Minibinder design against a beta-lactamase hydrolase-like protein

The target was the beta-lactamase hydrolase-like protein phosphatase-like domain-containing protein from Alphaproteobacteria.

Target sequence: MTDFRRVTDDLSVSPQIRVEDVEEAARQGFRTIINNRPDGETPDQPPSREIEAAAQAAGLAYFHIPVTGGPTPQQVETTGKVLADAARPVLAFCRSGTRSIVTWSLCQAASGARPRDELVELGRQAGYDLSGVLGG

Starting binder sequence: SKEIIEEFKKNLNKLLTVPHEEKEEPYKKLEKILKKYELSDKDLEEIVEVAKGTKDEFLKAHFVKTLKKYKNGKISKKELIKFWVGVLKVFQPM

Folding the sequences together gives this model.
Amino acid sequence: MTDFRRVTDDLSVSPQIRVEDVEEAARQGFRTIINNRPDGETPDQPPSREIEAAAQAAGLAYFHIPVTGGPTPQQVETTGKVLADAARPVLAFCRSGTRSIVTWSLCQAASGARPRDELVELGRQAGYDLSGVLGG
Amino acid sequence: SKEIIEEFKKNLNKLLTVPHEEKEEPYKKLEKILKKYELSDKDLEEIVEVAKGTKDEFLKAHFVKTLKKYKNGKISKKELIKFWVGVLKVFQPM
């Protein structure tokens, strides 16, 4: 069963996906997958290369933007550029979805696309508490 | 106090360095320090100096920025603590 958590019409986040979940993402209409998880965090983790191959086979764009801990300013900038050009909707994942939604929310805040209060509420509706990260 | 700041430093270093499966304990100790102790403004400044000593650029920037907002009266101490506990949770596994 997939656990794709809608944040906006253009973005959903997820815990770690399986290779077979890529075809389900395609069936649901996703056009791009962003993997925010560094390879090798746990022994049972599918490698990025396997997810990428499945994405290519299903006709989805794939980006591996690994984030350890909090995203760096450079990772936020890189992610913002990818999101600006990516075919939508986008599915982003890491271990729990937390790094994915945090990175996305920082891109939104940096560009001014959404106010911080809106980002916190969107996070809450998707099951994430962004109030600390976006504090102030 | 010096003892609380040293305990914070110890557990922040653990949170950032131990394997993912072992991060819950240091997170809970940091949460306790932030929520359960009466931290003076000097203590808060020292906590930010501890955060600035780490290699995590996101954590550094957040602690510096939110302390500045607190010192400028833009947020309360209670809000500052809430934000710090929340940002540290990013490192805790779910």

All structures and binding outcomes here were computed, and none was measured.

Step 1. His62Tyr+Lys69Thr changed helix 4 of the binder. His62 had hydrogen-bonded to the backbone of target Gly132 and rested on Val133, while Lys69 lay against target Gly136 and bonded to its backbone. Predicted binding fell sharply, and the starting design remained the current lead. The variant had no reliable pose. Lost hydrogen bonds may have contributed, but neither change was tested alone.

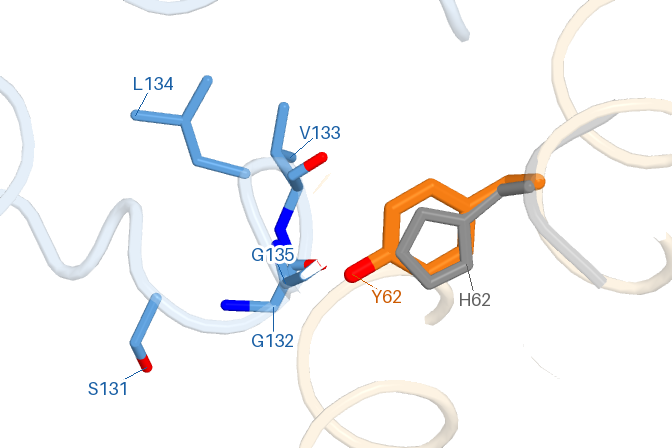
His62Tyr overlaid on the earlier pose near target Gly132 and Val133, with the old side chain gray, the new one orange and target residues blue. Dashes in these pictures mark polar contacts in a single prediction; the text follows the consensus of the predictions, so the two can differ.

Step 2. Phe91Tyr added a hydroxyl to a helix 5 ring that had rested on target Gly69. Next to the current lead, the variant was predicted to bind better, and it was carried forward. Tyr91 kept that contact and hydrogen-bonded to the backbone of target Gly70. Glycine leaves the main chain accessible, which probably suited a flat ring with a polar tip.

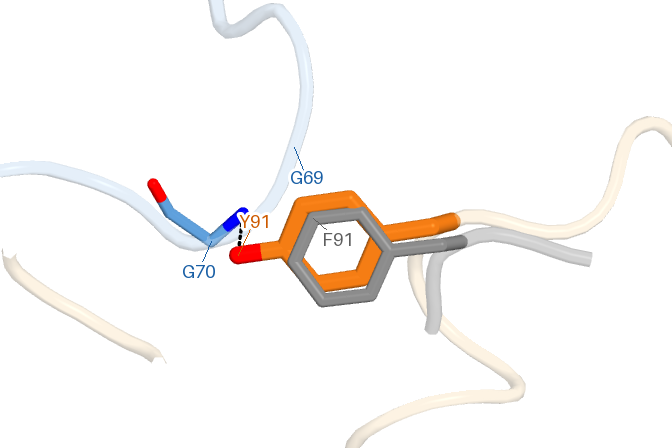
Phe91Tyr beside target Gly69 and Gly70.

Step 3. Lys65Arg changed a helix 4 residue that touched target Gly136, bonded to its backbone and sat near the like-charged target Arg116. With arginine in place, the target was engaged about equally well in the model, so lysine stayed. Arg65 bonded to the backbones of target Gly135 and Gly136, but the charge repulsion presumably persisted, and binder Val87 lost contact with target Gly132.

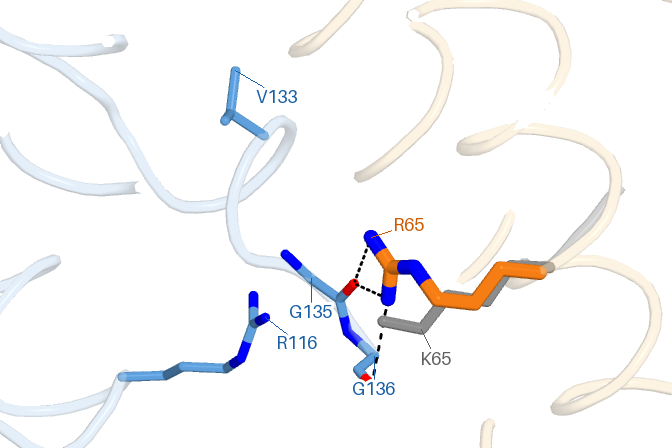
Lys65Arg with target Arg116, Gly135 and Gly136.

Step 4. Phe83Lys+Pro93Gln changed helix 5, where Phe83 had covered target Ser131, Gly132 and Gly135, and Pro93 had only grazed target Arg95. For predicted binding, the pair was strongly beneficial, and it became the current lead. Lys83 bonded to the backbone of target Gly135, and the Gln93 backbone bonded to target Arg95 and Ser96. Binder Asp56 gained a bond to the target Gly70 backbone, Tyr91 also settled on Gly70, Val90 replaced Val87 against target Val133, and Lys65 no longer sat near target Arg116. Removing proline may have let the binder reseat, though the credit could not be divided.

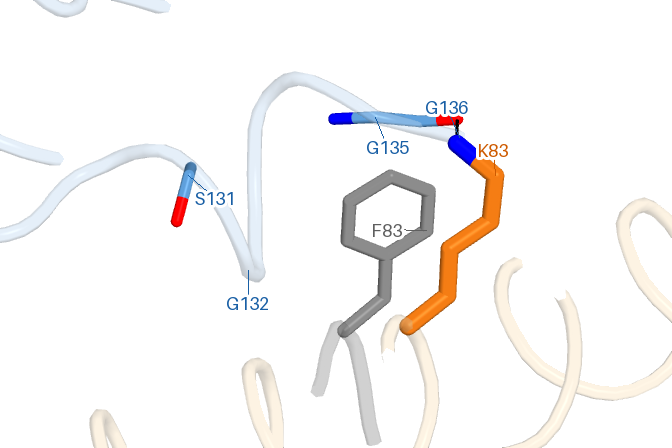
Phe83Lys near target Ser131, Gly132 and Gly135.

Step 5. Glu57Ile+Phe58Gly+Val87Ala+Tyr91Ala spanned helices 4 and 5. Glu57 had skimmed target Thr72 and Pro73, and Phe58 had packed against target Gly70, Leu106 and Val133. Val87 had touched target Gly132, and Tyr91 had engaged target Gly69 and Gly70. Under these changes, predicted affinity dropped steeply, and they were discarded. No dependable pose emerged, plausibly because removing both rings stripped away much of the packing surface.

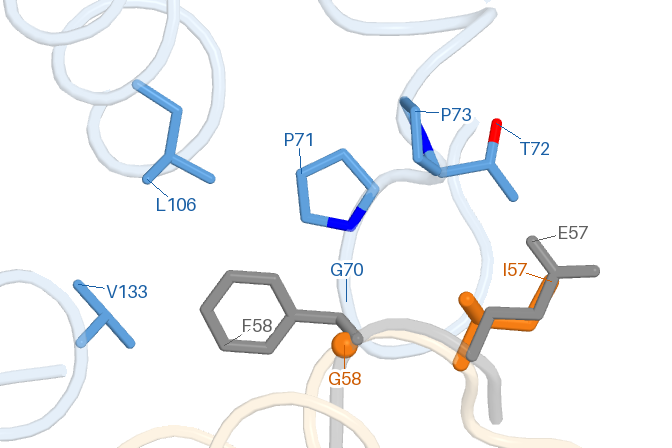
Phe58Gly and Glu57Ile overlaid on the earlier pose near target Gly70, Pro73, Leu106 and Val133.

Step 6. Met94Thr shortened the binder's last residue, which had lain across target Gly69, Thr98 and Arg99, its backbone bonded to target Arg95. Predicted binding went down, and methionine stayed. Thr94 kept the bond but packed only against Arg99, suggesting that a short, branched side chain fitted this patch less well.

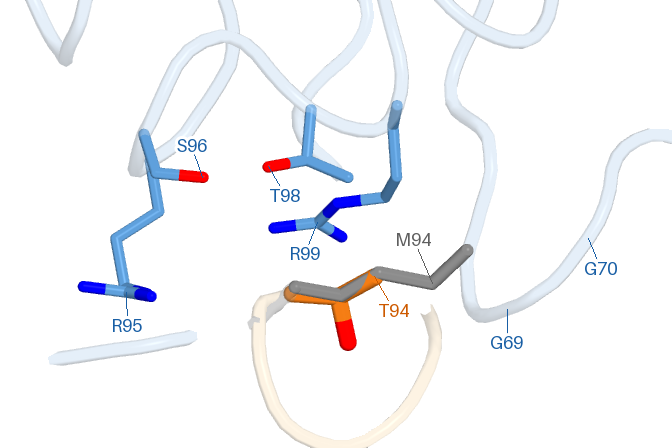
Met94Thr among target Gly69, Arg95, Thr98 and Arg99.

Step 7. Glu57Lys+Val87Ile+Val90Lys+Tyr91Gly changed the residue skimming target Thr72 and Pro73, the valines on target Gly132 and Val133, and the ring on target Gly69 and Gly70. Next to the current lead, the variant was predicted to bind far worse and was dropped. Its placement was uncertain. Losing the tyrosine and putting a charge against nonpolar Val133 were both plausible causes.

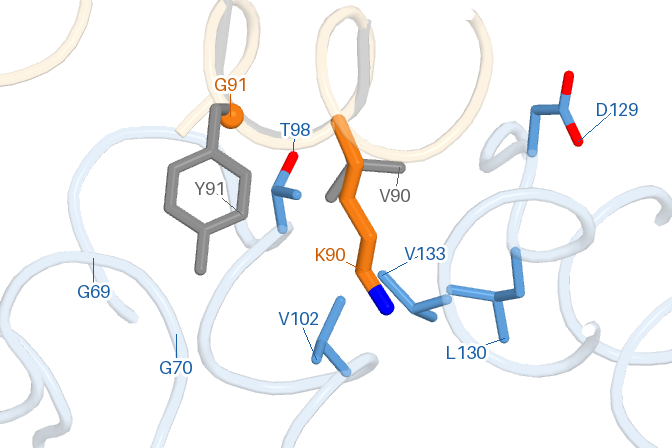
Val90Lys and Tyr91Gly overlaid on the earlier pose near target Gly69, Gly70 and Val133.

Step 8. Asp56Glu+Glu57Phe+Lys83Tyr+Val87Ala changed loop residue Asp56 and Lys83, which had bonded to the backbones of target Gly70 and Gly135 respectively. Glu57 had been at the edge of target Thr72 and Pro73, and Val87 on target Gly132. With these in place, modelled binding was worse, and the current lead stood. Glu56 and Ala87 kept the old contacts, Phe57 met target Pro73, and Tyr83 lay on target Gly135 and Gly136 without the bond. Binder Phe58 shifted from target Gly70 and Val133 to Pro71, Pro73 and Val76, and Tyr91 slipped off target Gly69. The new packing apparently did not repay those losses.

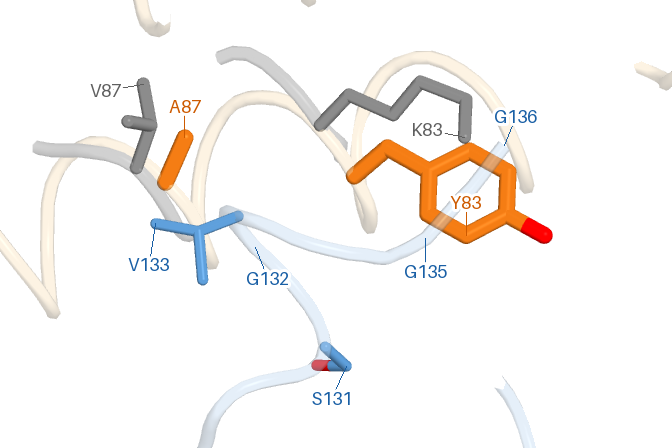
Lys83Tyr and Val87Ala near target Gly132, Gly135 and Gly136.

Step 9. Asp56Tyr+Gly86His+Val90Ser+Met94Gln replaced the aspartate bonded to target Gly70, a helix 5 glycine just reaching target Gly132, the valine on target Val133, and the methionine across target Gly69, Thr98 and Arg99. For predicted binding, the set was highly detrimental and was not kept. The model could not place the variant with confidence. Making positions 90 and 94 polar may have weakened their packing, but no single cause could be identified.

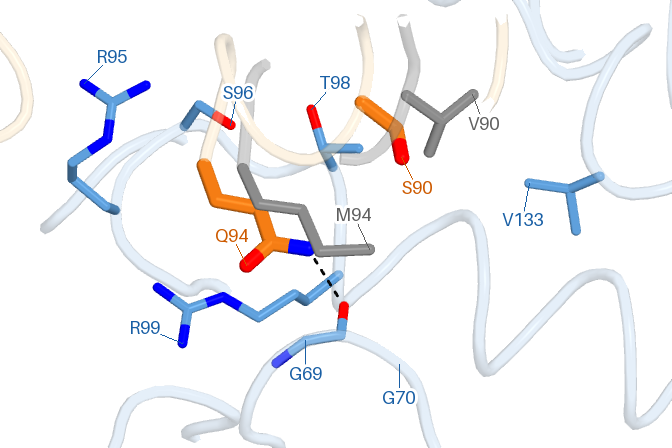
Met94Gln and Val90Ser near target Gly69, Thr98, Arg99 and Val133.

Step 10. Phe58Arg+Gly86Asp+Val90Leu+Met94Phe changed the ring on target Gly70, Leu106 and Val133, along with the same glycine, valine and methionine as step 9. Under these changes, computed affinity fell a long way, and the current lead stayed. Arg58 bonded to the target Pro71 backbone but, of its old partners, kept only Leu106. Asp86 made little contact, Leu90 added target Val102, and Phe94 added target Gly70, its backbone now bonding to Arg99. Binder Lys83 lost its bond to target Gly135. Placing a charge in the nonpolar site at 58 may have outweighed the added packing.

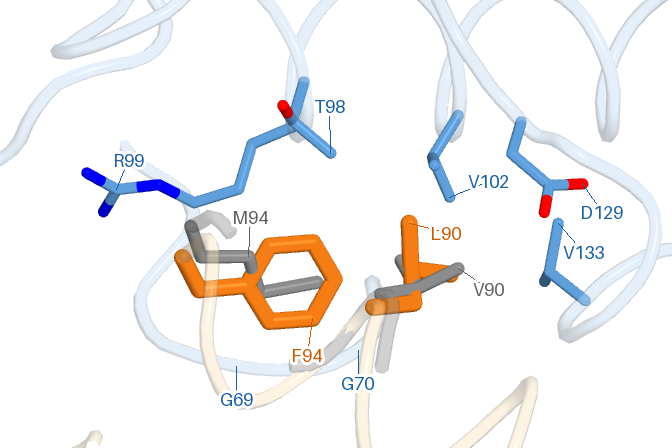
Met94Phe and Val90Leu with target Gly70, Arg99, Val102 and Val133.

Step 11. Lys65His+Lys69Ser+Lys83Asn+Tyr91Leu replaced two lysines by then only brushing target Gly136, the lysine bonded to target Gly135, and the tyrosine on target Gly69 and Gly70. Predicted binding went down sharply, and the changes were set aside. There was no trustworthy pose. Leucine could not supply the tyrosine's hydroxyl, and asparagine may have been too short to reach Gly135.

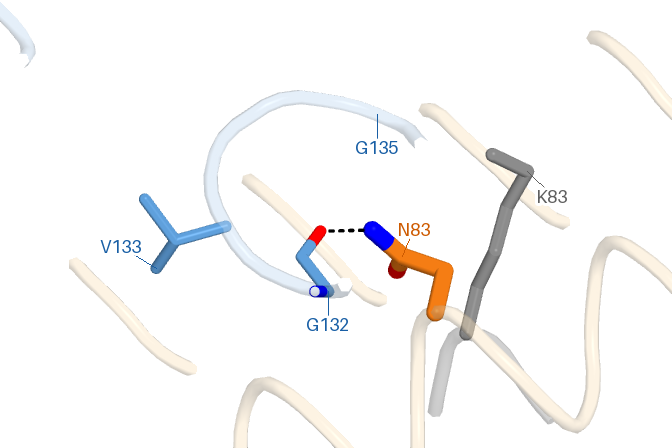
Lys83Asn near target Gly132, Val133 and Gly135.

Step 12. Met94Leu put another hydrophobic side chain at the position touching target Gly69, Thr98 and Arg99. Next to the current lead, the variant was predicted to bind worse, so methionine was retained. Leu94 kept all those contacts and the backbone bond to target Arg95, so the contacts did not explain the loss. Together with step 6, the result hinted at a preference for a flexible, unbranched chain.

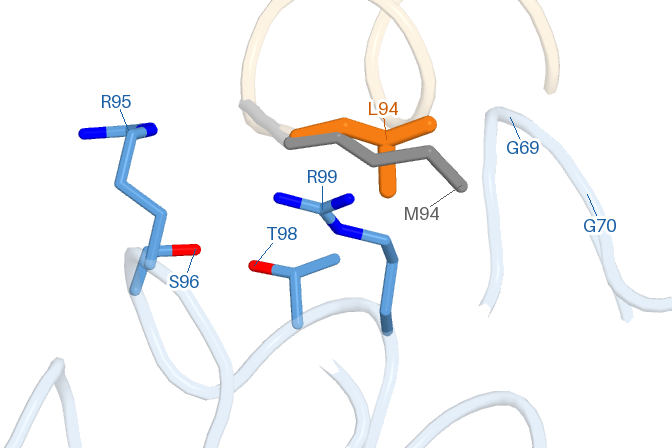
Met94Leu among target Gly69, Arg95, Thr98 and Arg99.

Step 13. Asn11Gln lengthened a helix 1 residue that had no lasting contact with the target. With it in place, predicted binding was about the same, and asparagine stayed. Gln11 also remained clear of the target, as might be expected of a conservative change away from the interface.

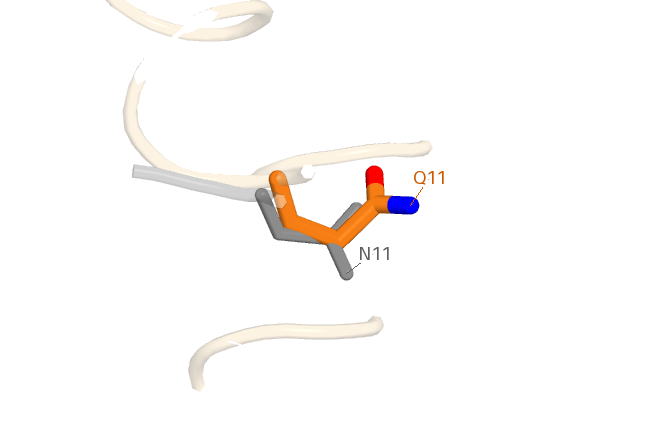
Asn11Gln, with no target residue close enough to be drawn.

Step 14. Leu15Phe+Lys35Glu+His62Phe+Gly86Asp combined two positions away from the target, in helices 1 and 2, with two at the rim. His62 by then only grazed target Gly132 and Gly136, and Gly86 grazed Gly132. For predicted binding, the combination was beneficial, and it became the current lead. Phe62 packed against target Gly136, and binder Val90 gained contact with target Gly132. Asp86 stayed marginal, while Phe15 and Glu35 made no steady contact. The new ring was a plausible contributor but was not isolated, and tyrosine there had fared poorly in step 1, on a different background and paired with Lys69Thr.

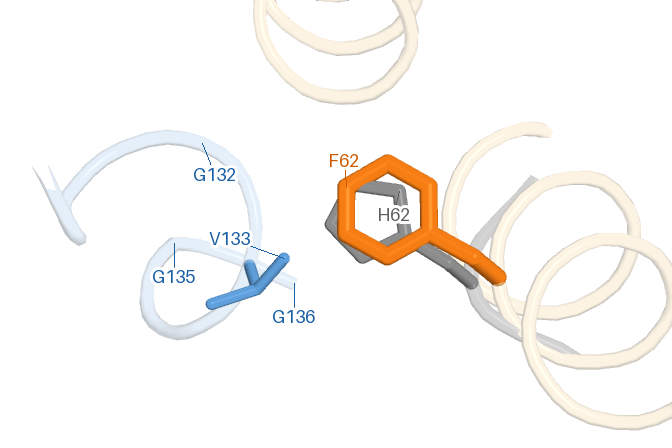
His62Phe near target Gly132, Gly135 and Gly136.

Step 15. Phe58Gln made a single change to the ring packed against target Gly70, Leu106 and Val133. Under it, predicted affinity went down, and phenylalanine stayed. Gln58 touched target Gly70 and Pro71 and bonded to the Pro71 backbone, but left Leu106 and Val133. Binder Met94 picked up target Val102. A hydrogen bond seemed a poor trade for hydrophobic packing here, consistent with step 10.

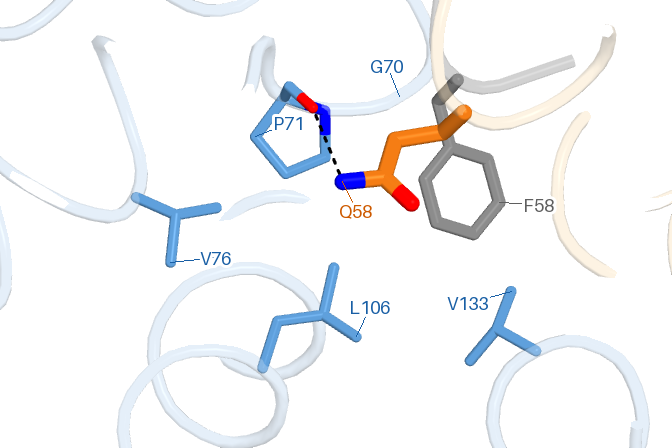
Phe58Gln with target Gly70, Pro71, Leu106 and Val133.

Step 16. Lys65Arg+Val87Thr changed the lysine brushing target Gly136 and the valine resting on target Gly132. Predicted binding stayed roughly level, and the current lead was kept. Arg65 remained peripheral, Thr87 bonded to the Gly132 backbone, and binder Phe62 gained contact with target Gly135. The new bond may simply have offset the lost packing.

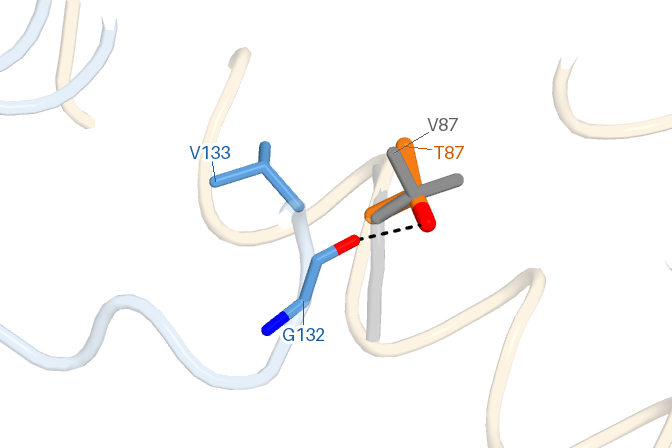
Val87Thr beside target Gly132 and Val133.

The best design overall came from step 14. It carried Leu15Phe+Lys35Glu+His62Phe+Phe83Lys+Gly86Asp+Phe91Tyr+Pro93Gln, had a confidently modelled interface, and was predicted to bind far better than the start.

Final binder sequence: SKEIIEEFKKNLNKFLTVPHEEKEEPYKKLEKILEKYELSDKDLEEIVEVAKGTKDEFLKAFFVKTLKKYKNGKISKKELIKKWVDVLKVYQQM

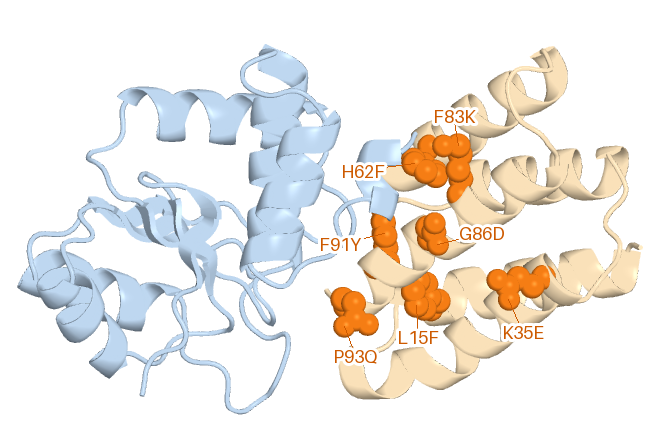
The whole final complex, with the target pale blue, the binder pale orange and side chains that differ from the start as orange spheres.

The predictions favored a binder that covered the target's nonpolar patch and hydrogen-bonded to its exposed glycine backbones. Single changes supported Phe58 against target Leu106 and Val133, Tyr91 at target Gly69 and Gly70, and flexible Met94 across target Gly69, Thr98 and Arg99.

Evidence from combined changes favored nonpolar Val90 on target Val133, Phe62 on target Gly136, Lys83 reaching target Gly135, and Gln93 in place of proline, its backbone bonding to target Arg95, Ser96 and Thr98. Binder His20, Asp56 and Lys69 supplied further bonds to target Arg95, Gly70 and Gly136 respectively. Position 65 tolerated lysine or arginine, and 87 appeared to accept valine or threonine.

The predictions argued against polar or charged residues at 58, branched replacements at 94, and combinations that removed the ring at 91 or made 90 polar. Added contacts did not help when established ones were lost in exchange.